Student: The target is the flagellar protein FliL from Methylococcaceae: MRKLLGILTLLLAMSSGTQAAEGKKSGSETEGPQYVKLESVIVNLEGRRHYLRAEIQLLVSDYAVAEKIKTNMPALRHALIMLFSGRNPEQISTAEEREKLRNEAKAEVAKVLEHYKAGKGFEDLFFTDFMVQ

The starting design is a 78-residue minibinder: SNFDFDKAVEEIPEEVKNAKDPKKKLIDFFERVIKESGGKGWKADMARSHLRMAKKNKSRSQLVEAAKVFKKMYKASQ

Backbone model:
Amino acid sequence: MRKLLGILTLLLAMSSGTQAAEGKKSGSETEGPQYVKLESVIVNLEGRRHYLRAEIQLLVSDYAVAEKIKTNMPALRHALIMLFSGRNPEQISTAEEREKLRNEAKAEVAKVLEHYKAGKGFEDLFFTDFMVQ
Amino acid sequence: SNFDFDKAVEEIPEEVKNAKDPKKKLIDFFERVIKESGGKGWKADMARSHLRMAKKNKSRSQLVEAAKVFKKMYKASQ
């Protein structure tokens, strides 16, 4: 538990062992909220004539939470693939419909993270690319 | 006469990067988006979420990243 918390765990993984923890304590990049980018999610839509490509970012409260999310990334991707697959492209076409889908995705991510005891500090989910082709 | 959301959103990452006070620049931007959207709808909702987090961010790079993420999601919602 000691050196595996968030920032320290990441630094230890990169530095091959037990290091003095006094390296990057003042690094502004590790303070405050973090964005965690998911690899693009690509799914077939209803009728399999169209597909959705979505790029997603998660907003989390701190670096330690970001690292826990990265550990659970496969489960998050699977859940989002299941959520988006088979949707009617006509019902995800407006900004308001996409906002509704965003809120559904946020709830699904929260549910998955809670299952893995990694939900504390998850704040929000945003689409940073959303293409129906 | 009208506020140009598209232009303001396009410019905000660079404006924050170059600002004397990047935190204030970004907070003012989100507050302006909320005001000009009438306080409701997807623009206001997105701006509020980012506004809460921008108030906690301390580094210029984190604030620039927040502006870039907002720009991307604004465009993705169009």
């Amino acid at each position: 538990m000691r050196k595996l918390l968030g920032i320290l765990t990441l630094l230890l993984a990169m530095s091959s062992g037990t290091q003095a923890a006094e390296g990057k304590k003042s690094g502004s990049e590790t303070e405050g909220p973090q964005y965690v980018k998911l690899e693009s999610v690509i799914v077939n839509l209803e009728g399999r004539r169209h597909y959705l490509r979505a790029e997603i970012q998660l907003l989390v409260s701190d670096y330690a939470v970001a690292e826990k999310i990265k550990t659970n990334m496969p489960a998050l991707r699977h859940a989002l693939i299941m959520l988006f697959s088979g949707r009617n492209p006509e019902q995800i076409s407006t900004a308001e419909e996409r906002e509704k889908l965003r809120n559904e995705a946020k709830a699904e991510v929260a549910k998955v993270l809670e299952h893995y005891k990694a939900g504390k500090g998850f704040e929000d989910l945003f689409f940073t690319d959303f293409m129906v082709q | 006469s009208n506020f140009d959301f598209d232009k303001a959103v396009e410019e905000i990452p660079e404006e924050v990067k170059n600002a004397k006070d990047p935190k204030k620049k970004l907070i003012d931007f989100f507050e302006r988006v909320i005001k000009e959207s009438g306080g409701k709808g997807w623009k206001a909702d997105m701006a509020r979420s980012h506004l809460r987090m921008a108030k906690k961010n301390k580094s210029r790079s984190q604030l620039v990243e927040a502006a870039k993420v907002f720009k991307k999601m604004y465009k993705a919602s169009q």

Where do they meet?

Tutor: The binder's third and fourth helices lie across target strands carrying Tyr35, Leu59 and Phe126 to Asp129. They also reach the target's loop from Ser28 to Pro33 and its helix bearing Arg98 and Glu99. All structures and binding effects here are computed, and would take experiments to confirm.

Student: With that design as the baseline, what does Val69Leu do?

Tutor: It gives a predicted loss. Val69, on the binder's fourth helix, rests against target Tyr35. Leucine is also hydrophobic, but longer, and the binder can no longer be placed reliably, so space may be tight.

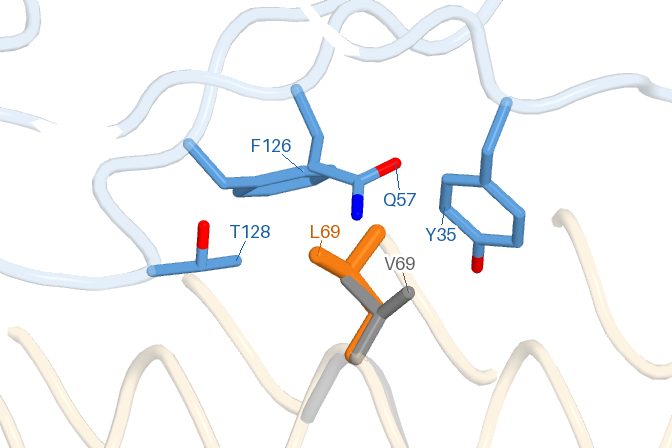
Val69Leu overlaid on the earlier pose, with the old side chain gray, the new one orange, and target Tyr35, Gln57, Phe126 and Thr128 blue. Here and below, any dashes link polar atoms that lie close in one sampled model; the text follows the consensus of the predictions, so the two can differ.

Student: And Lys58Leu, in the binder's loop?

Tutor: Predicted binding is about level. Lysine grazes target Glu31, while leucine leans on target Pro33, a nonpolar contact that apparently adds little.

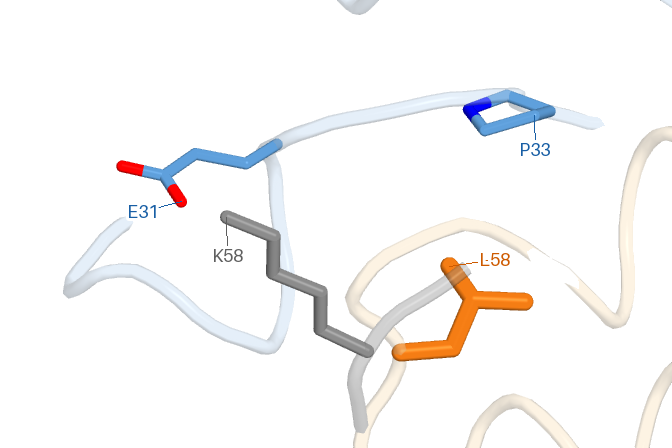
Lys58Leu beside target Glu31 and Pro33.

Student: What about Val69Trp?

Tutor: That is a predicted loss. No dependable binding arrangement emerges, perhaps because the bulky indole cannot fit where valine meets target Tyr35.

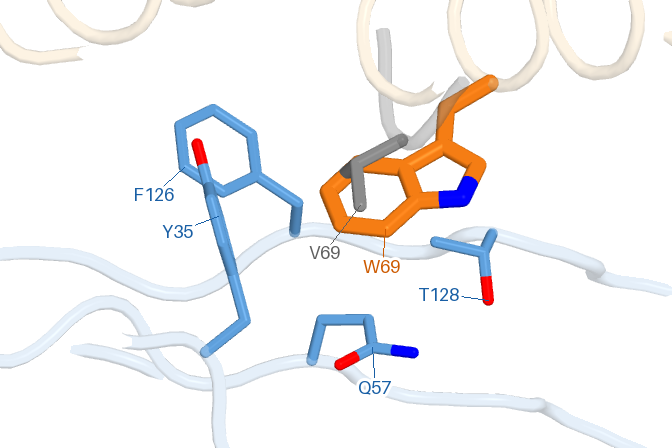
Val69Trp with target Tyr35, Gln57, Phe126 and Thr128.

Student: How does Lys72Asp fare, on the same helix?

Tutor: The prediction hardly moves. The short, acidic aspartate gives up lysine's contact with target Thr128, and the backbone of binder Ala76 loses its hydrogen bond to target Arg98. Neither seems essential here.

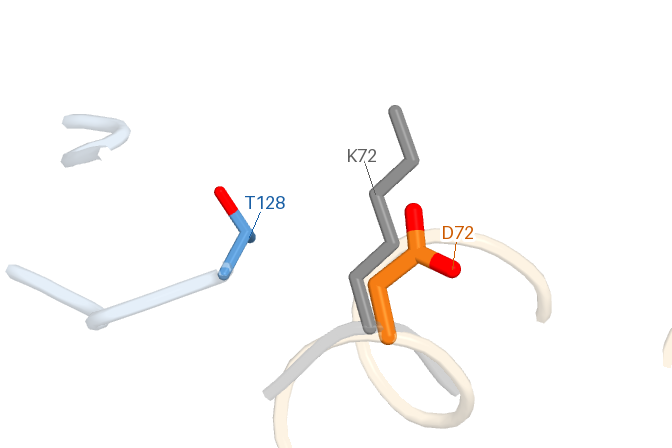
Lys72Asp near target Thr128.

Student: And Lys72His?

Tutor: Essentially no change is predicted. The histidine ring lies against target Thr128, much as lysine does.

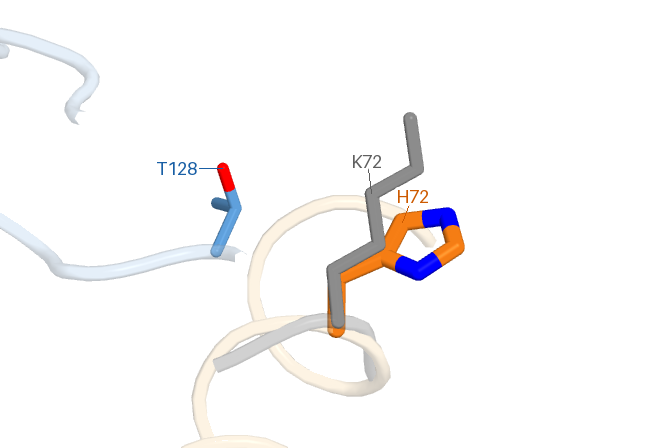
Lys72His near target Thr128.

Student: What happens with Val69His?

Tutor: A predicted loss follows. A polar ring replaces valine's compact nonpolar surface beside target Tyr35, and the binder's placement becomes uncertain. Size or polarity could be responsible.

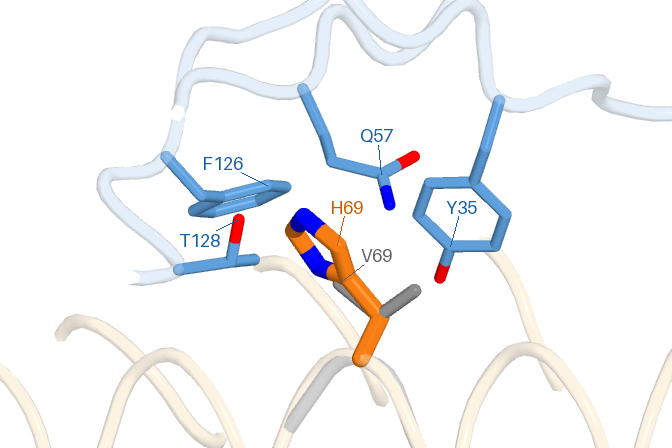
Val69His overlaid on the earlier pose, with target Tyr35, Gln57, Phe126 and Thr128.

Student: What does Ser61Lys do?

Tutor: It comes out about even. Ser61, on the binder's fourth helix, hydrogen-bonds to target Glu29. Lysine lies against that glutamate instead, with no salt bridge predicted despite their opposite charges.

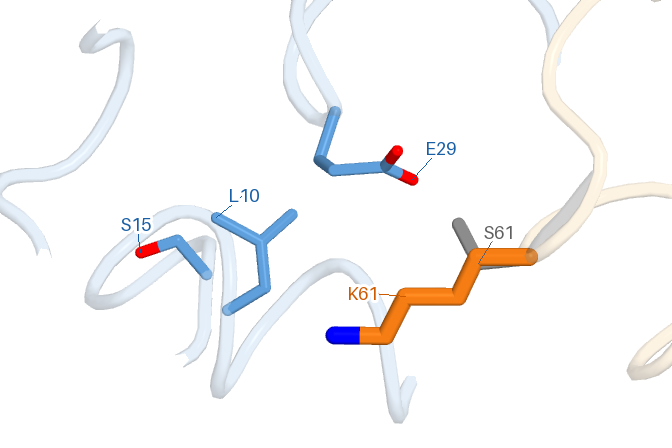
Ser61Lys with target Leu10, Ser15 and Glu29, the old binder overlaid on the new pose.

Student: And the swap Ala76Ile?

Tutor: This step brings a predicted loss. Ala76, late in the binder's fourth helix, nestles against target Phe127, Thr128 and Asp129. Branched isoleucine yields no trustworthy arrangement, possibly because it holds the helix off that strand.

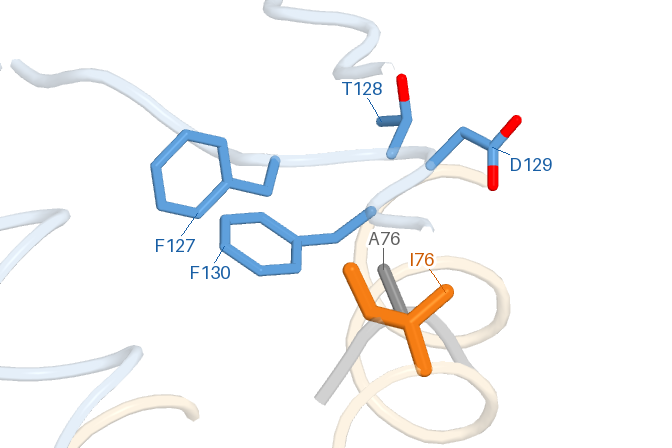
Ala76Ile with target Phe127, Thr128, Asp129 and Phe130.

Student: What about Ala76Trp?

Tutor: It too is a predicted loss. The complex is left unresolved, and tryptophan is probably too large for alanine's place against the target strand.

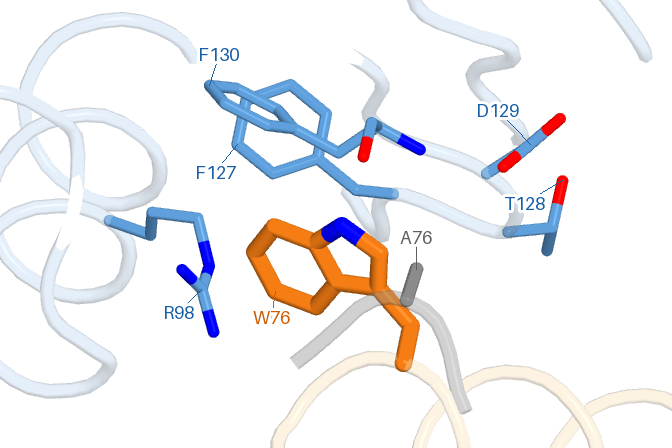
Ala76Trp with target Arg98 and Phe127 to Phe130.

Student: How about Asn57Asp, in the binder's loop?

Tutor: Expected binding stays much the same. Aspartate lets go of target Pro33 and the binder shifts. Its Trp42 leaves target Ala95 and Glu99, and its Ser49 leaves target Phe126. Possibly in compensation, binder Asp45 forms a salt bridge with target Arg102, while binder Met46 and His50 meet target Phe126 and Leu59, respectively.

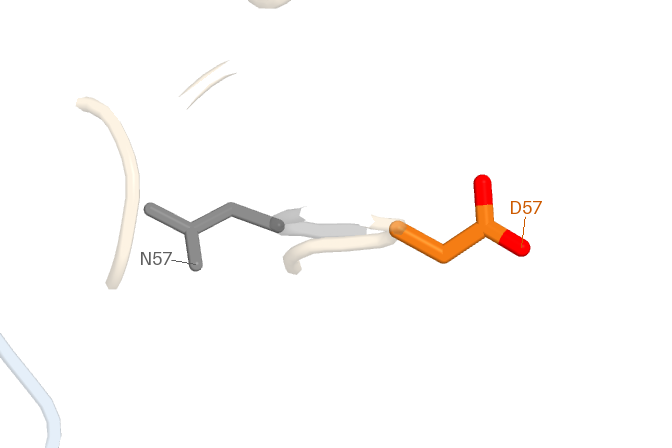
Asn57Asp, with the old binder overlaid on the new pose.

Student: And Ala76Gly?

Tutor: The result is a predicted loss, with no clear placement. Glycine removes the methyl group facing the target strand and tends to loosen helices; either could matter. The baseline is still the starting design.

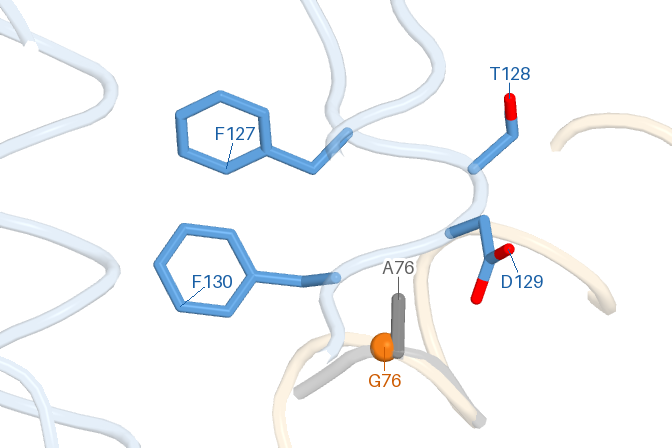
Ala76Gly overlaid on the earlier pose, with target Phe127 to Phe130.

Student: What does Ser77Met do?

Tutor: It gives a large predicted gain and joins the baseline. At the end of the binder's fourth helix, serine only brushes target Ala95. Methionine reaches target Arg98 and Glu99, whose side chains have carbon stretches that plausibly suit a flexible, nonpolar partner. Elsewhere, binder Met46 now meets target Arg102 and Phe126, and binder Arg52 forms a salt bridge with target Glu123, so the benefit may be spread across the interface.

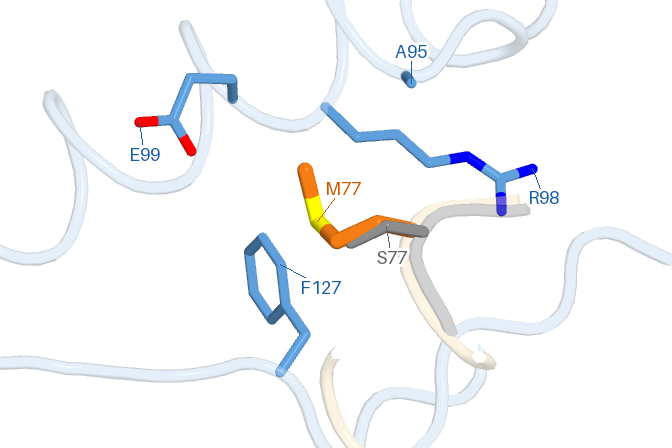
Ser77Met with target Ala95, Arg98, Glu99 and Phe127.

Student: On that baseline, what about Val69Tyr?

Tutor: The predicted loss is large. Valine's contact with target Tyr35 gives way to an uncertain complex. Leucine, tryptophan, histidine and tyrosine are all bigger than valine, which suggests crowding as the common cause.

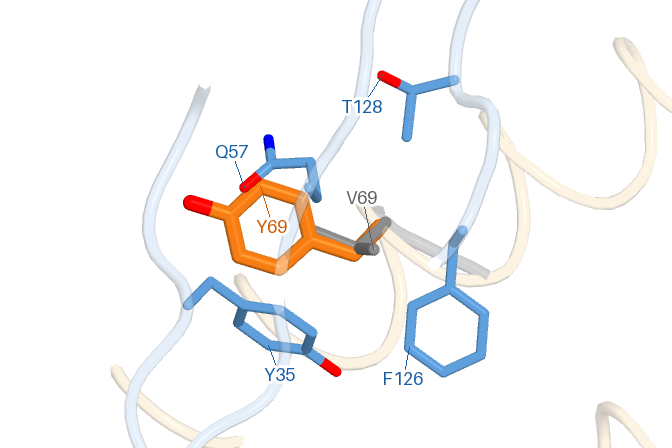
Val69Tyr overlaid on the earlier pose, with target Tyr35, Gln57, Phe126 and Thr128.

Student: And Asp45Asn, on the binder's third helix?

Tutor: That makes a predicted gain. Aspartate puts a negative charge close to target Glu99, which is also negative. Asparagine is similar in size but neutral, and its amide donates a hydrogen bond to that glutamate, probably turning repulsion into attraction. The baseline now carries Asn45 and Met77.

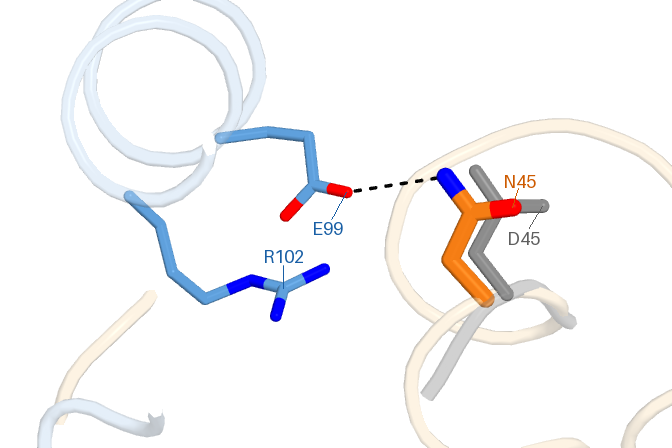
Asp45Asn with target Glu99 and Arg102.

Student: What comes of Lys72Leu?

Tutor: The prediction is practically unchanged. Leucine keeps the contact with target Thr128. Basic, acidic, aromatic and aliphatic side chains fare alike here, and lysine stays.

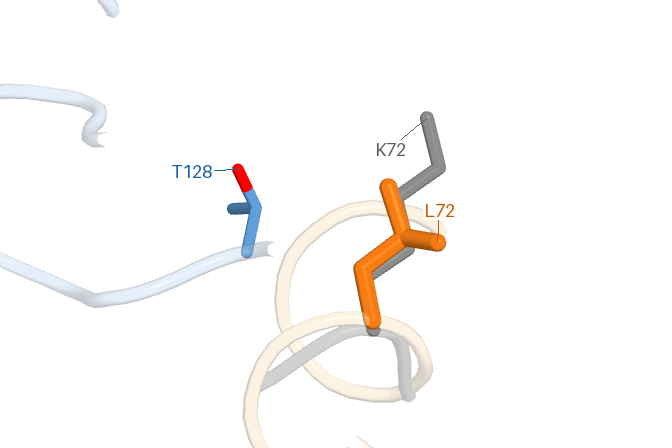
Lys72Leu near target Thr128.

Student: And Met73Ala?

Tutor: A predicted gain, and it is carried forward. Methionine, on the binder's fourth helix, presses on target Phe126, whereas alanine only skims target Phe126, Phe127 and Thr128. Binder Val69 now also reaches target Gln57, so removing bulk may let the helix settle better against the strands.

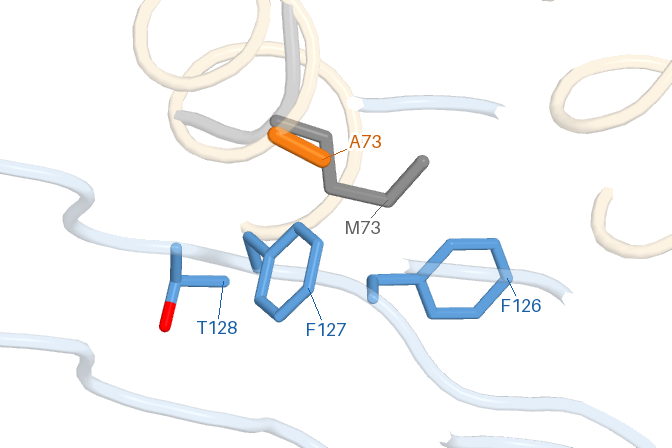
Met73Ala with target Phe126, Phe127 and Thr128.

Student: What does Asn45Gln do?

Tutor: It causes a large predicted loss. Glutamine still hydrogen-bonds to target Glu99, but the binder shifts, perhaps to accommodate the extra methylene. Binder Trp42 leaves target Ala95 and Glu99, binder His50 trades target Phe126 for Leu59, and binder Arg52 nears the like charge of target Lys106. A new contact between binder Gln62 and target Ser28 apparently cannot compensate.

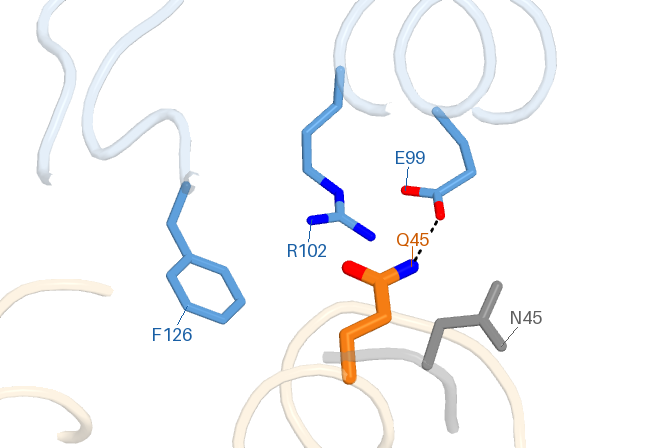
Asn45Gln with target Glu99, Arg102 and Phe126.

Student: And Met53Lys, on the same helix?

Tutor: This step is predicted to be neutral. Lysine keeps methionine's contacts with target Pro33 and Leu59 and adds target Tyr35, its carbon chain presumably standing in for methionine's. The baseline keeps Met53.

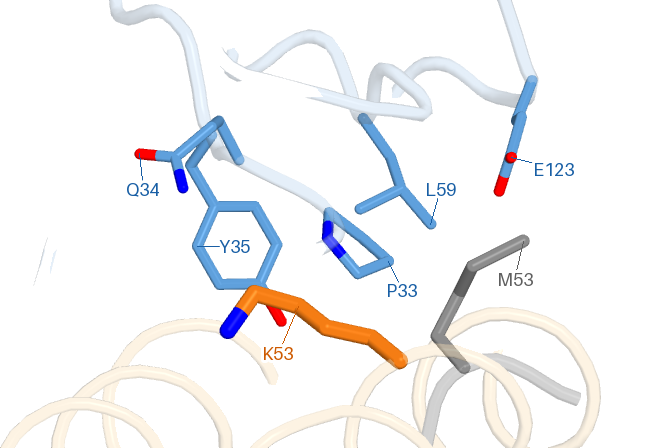
Met53Lys with target Pro33, Gln34, Tyr35, Leu59 and Glu123.

Student: Which design comes out best overall?

Tutor: The one combining Asp45Asn, Met73Ala and Ser77Met, a large predicted gain over the start: SNFDFDKAVEEIPEEVKNAKDPKKKLIDFFERVIKESGGKGWKANMARSHLRMAKKNKSRSQLVEAAKVFKKAYKAMQ

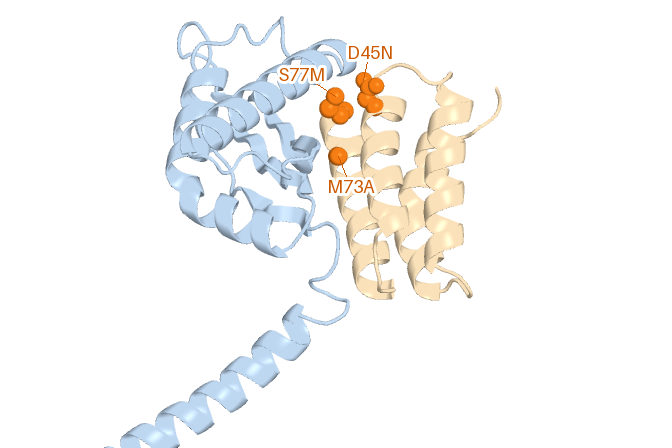
The final complex, with the target pale blue, the binder pale orange, and binder Asn45, Ala73 and Met77 as orange spheres.

Student: So what does this target want from a binder?

Tutor: The predictions favor compact side chains where the binder's fourth helix crosses the target strands: valine at 69 against target Tyr35 and Gln57, and alanine at 73 and 76 along target Phe126 to Asp129. Facing the target helix, they favor methionine's nonpolar reach at 77 and a short, neutral hydrogen-bond donor, asparagine, at 45.

The modelled interface also rests on positions no swap tests. Binder Trp42 lies on target Ala95 and Glu99, binder Met46, Ser49 and His50 gather around target Phe126, binder Arg52 pairs with target Glu123, and binder Gln62 hydrogen-bonds to the target loop's backbone.

Binder positions 53, 57, 58, 61 and 72 tolerate the swaps tried. The predictions disfavor extra bulk at 69, 73 or 76, glycine at 76, and either a negative charge or the longer glutamine at 45.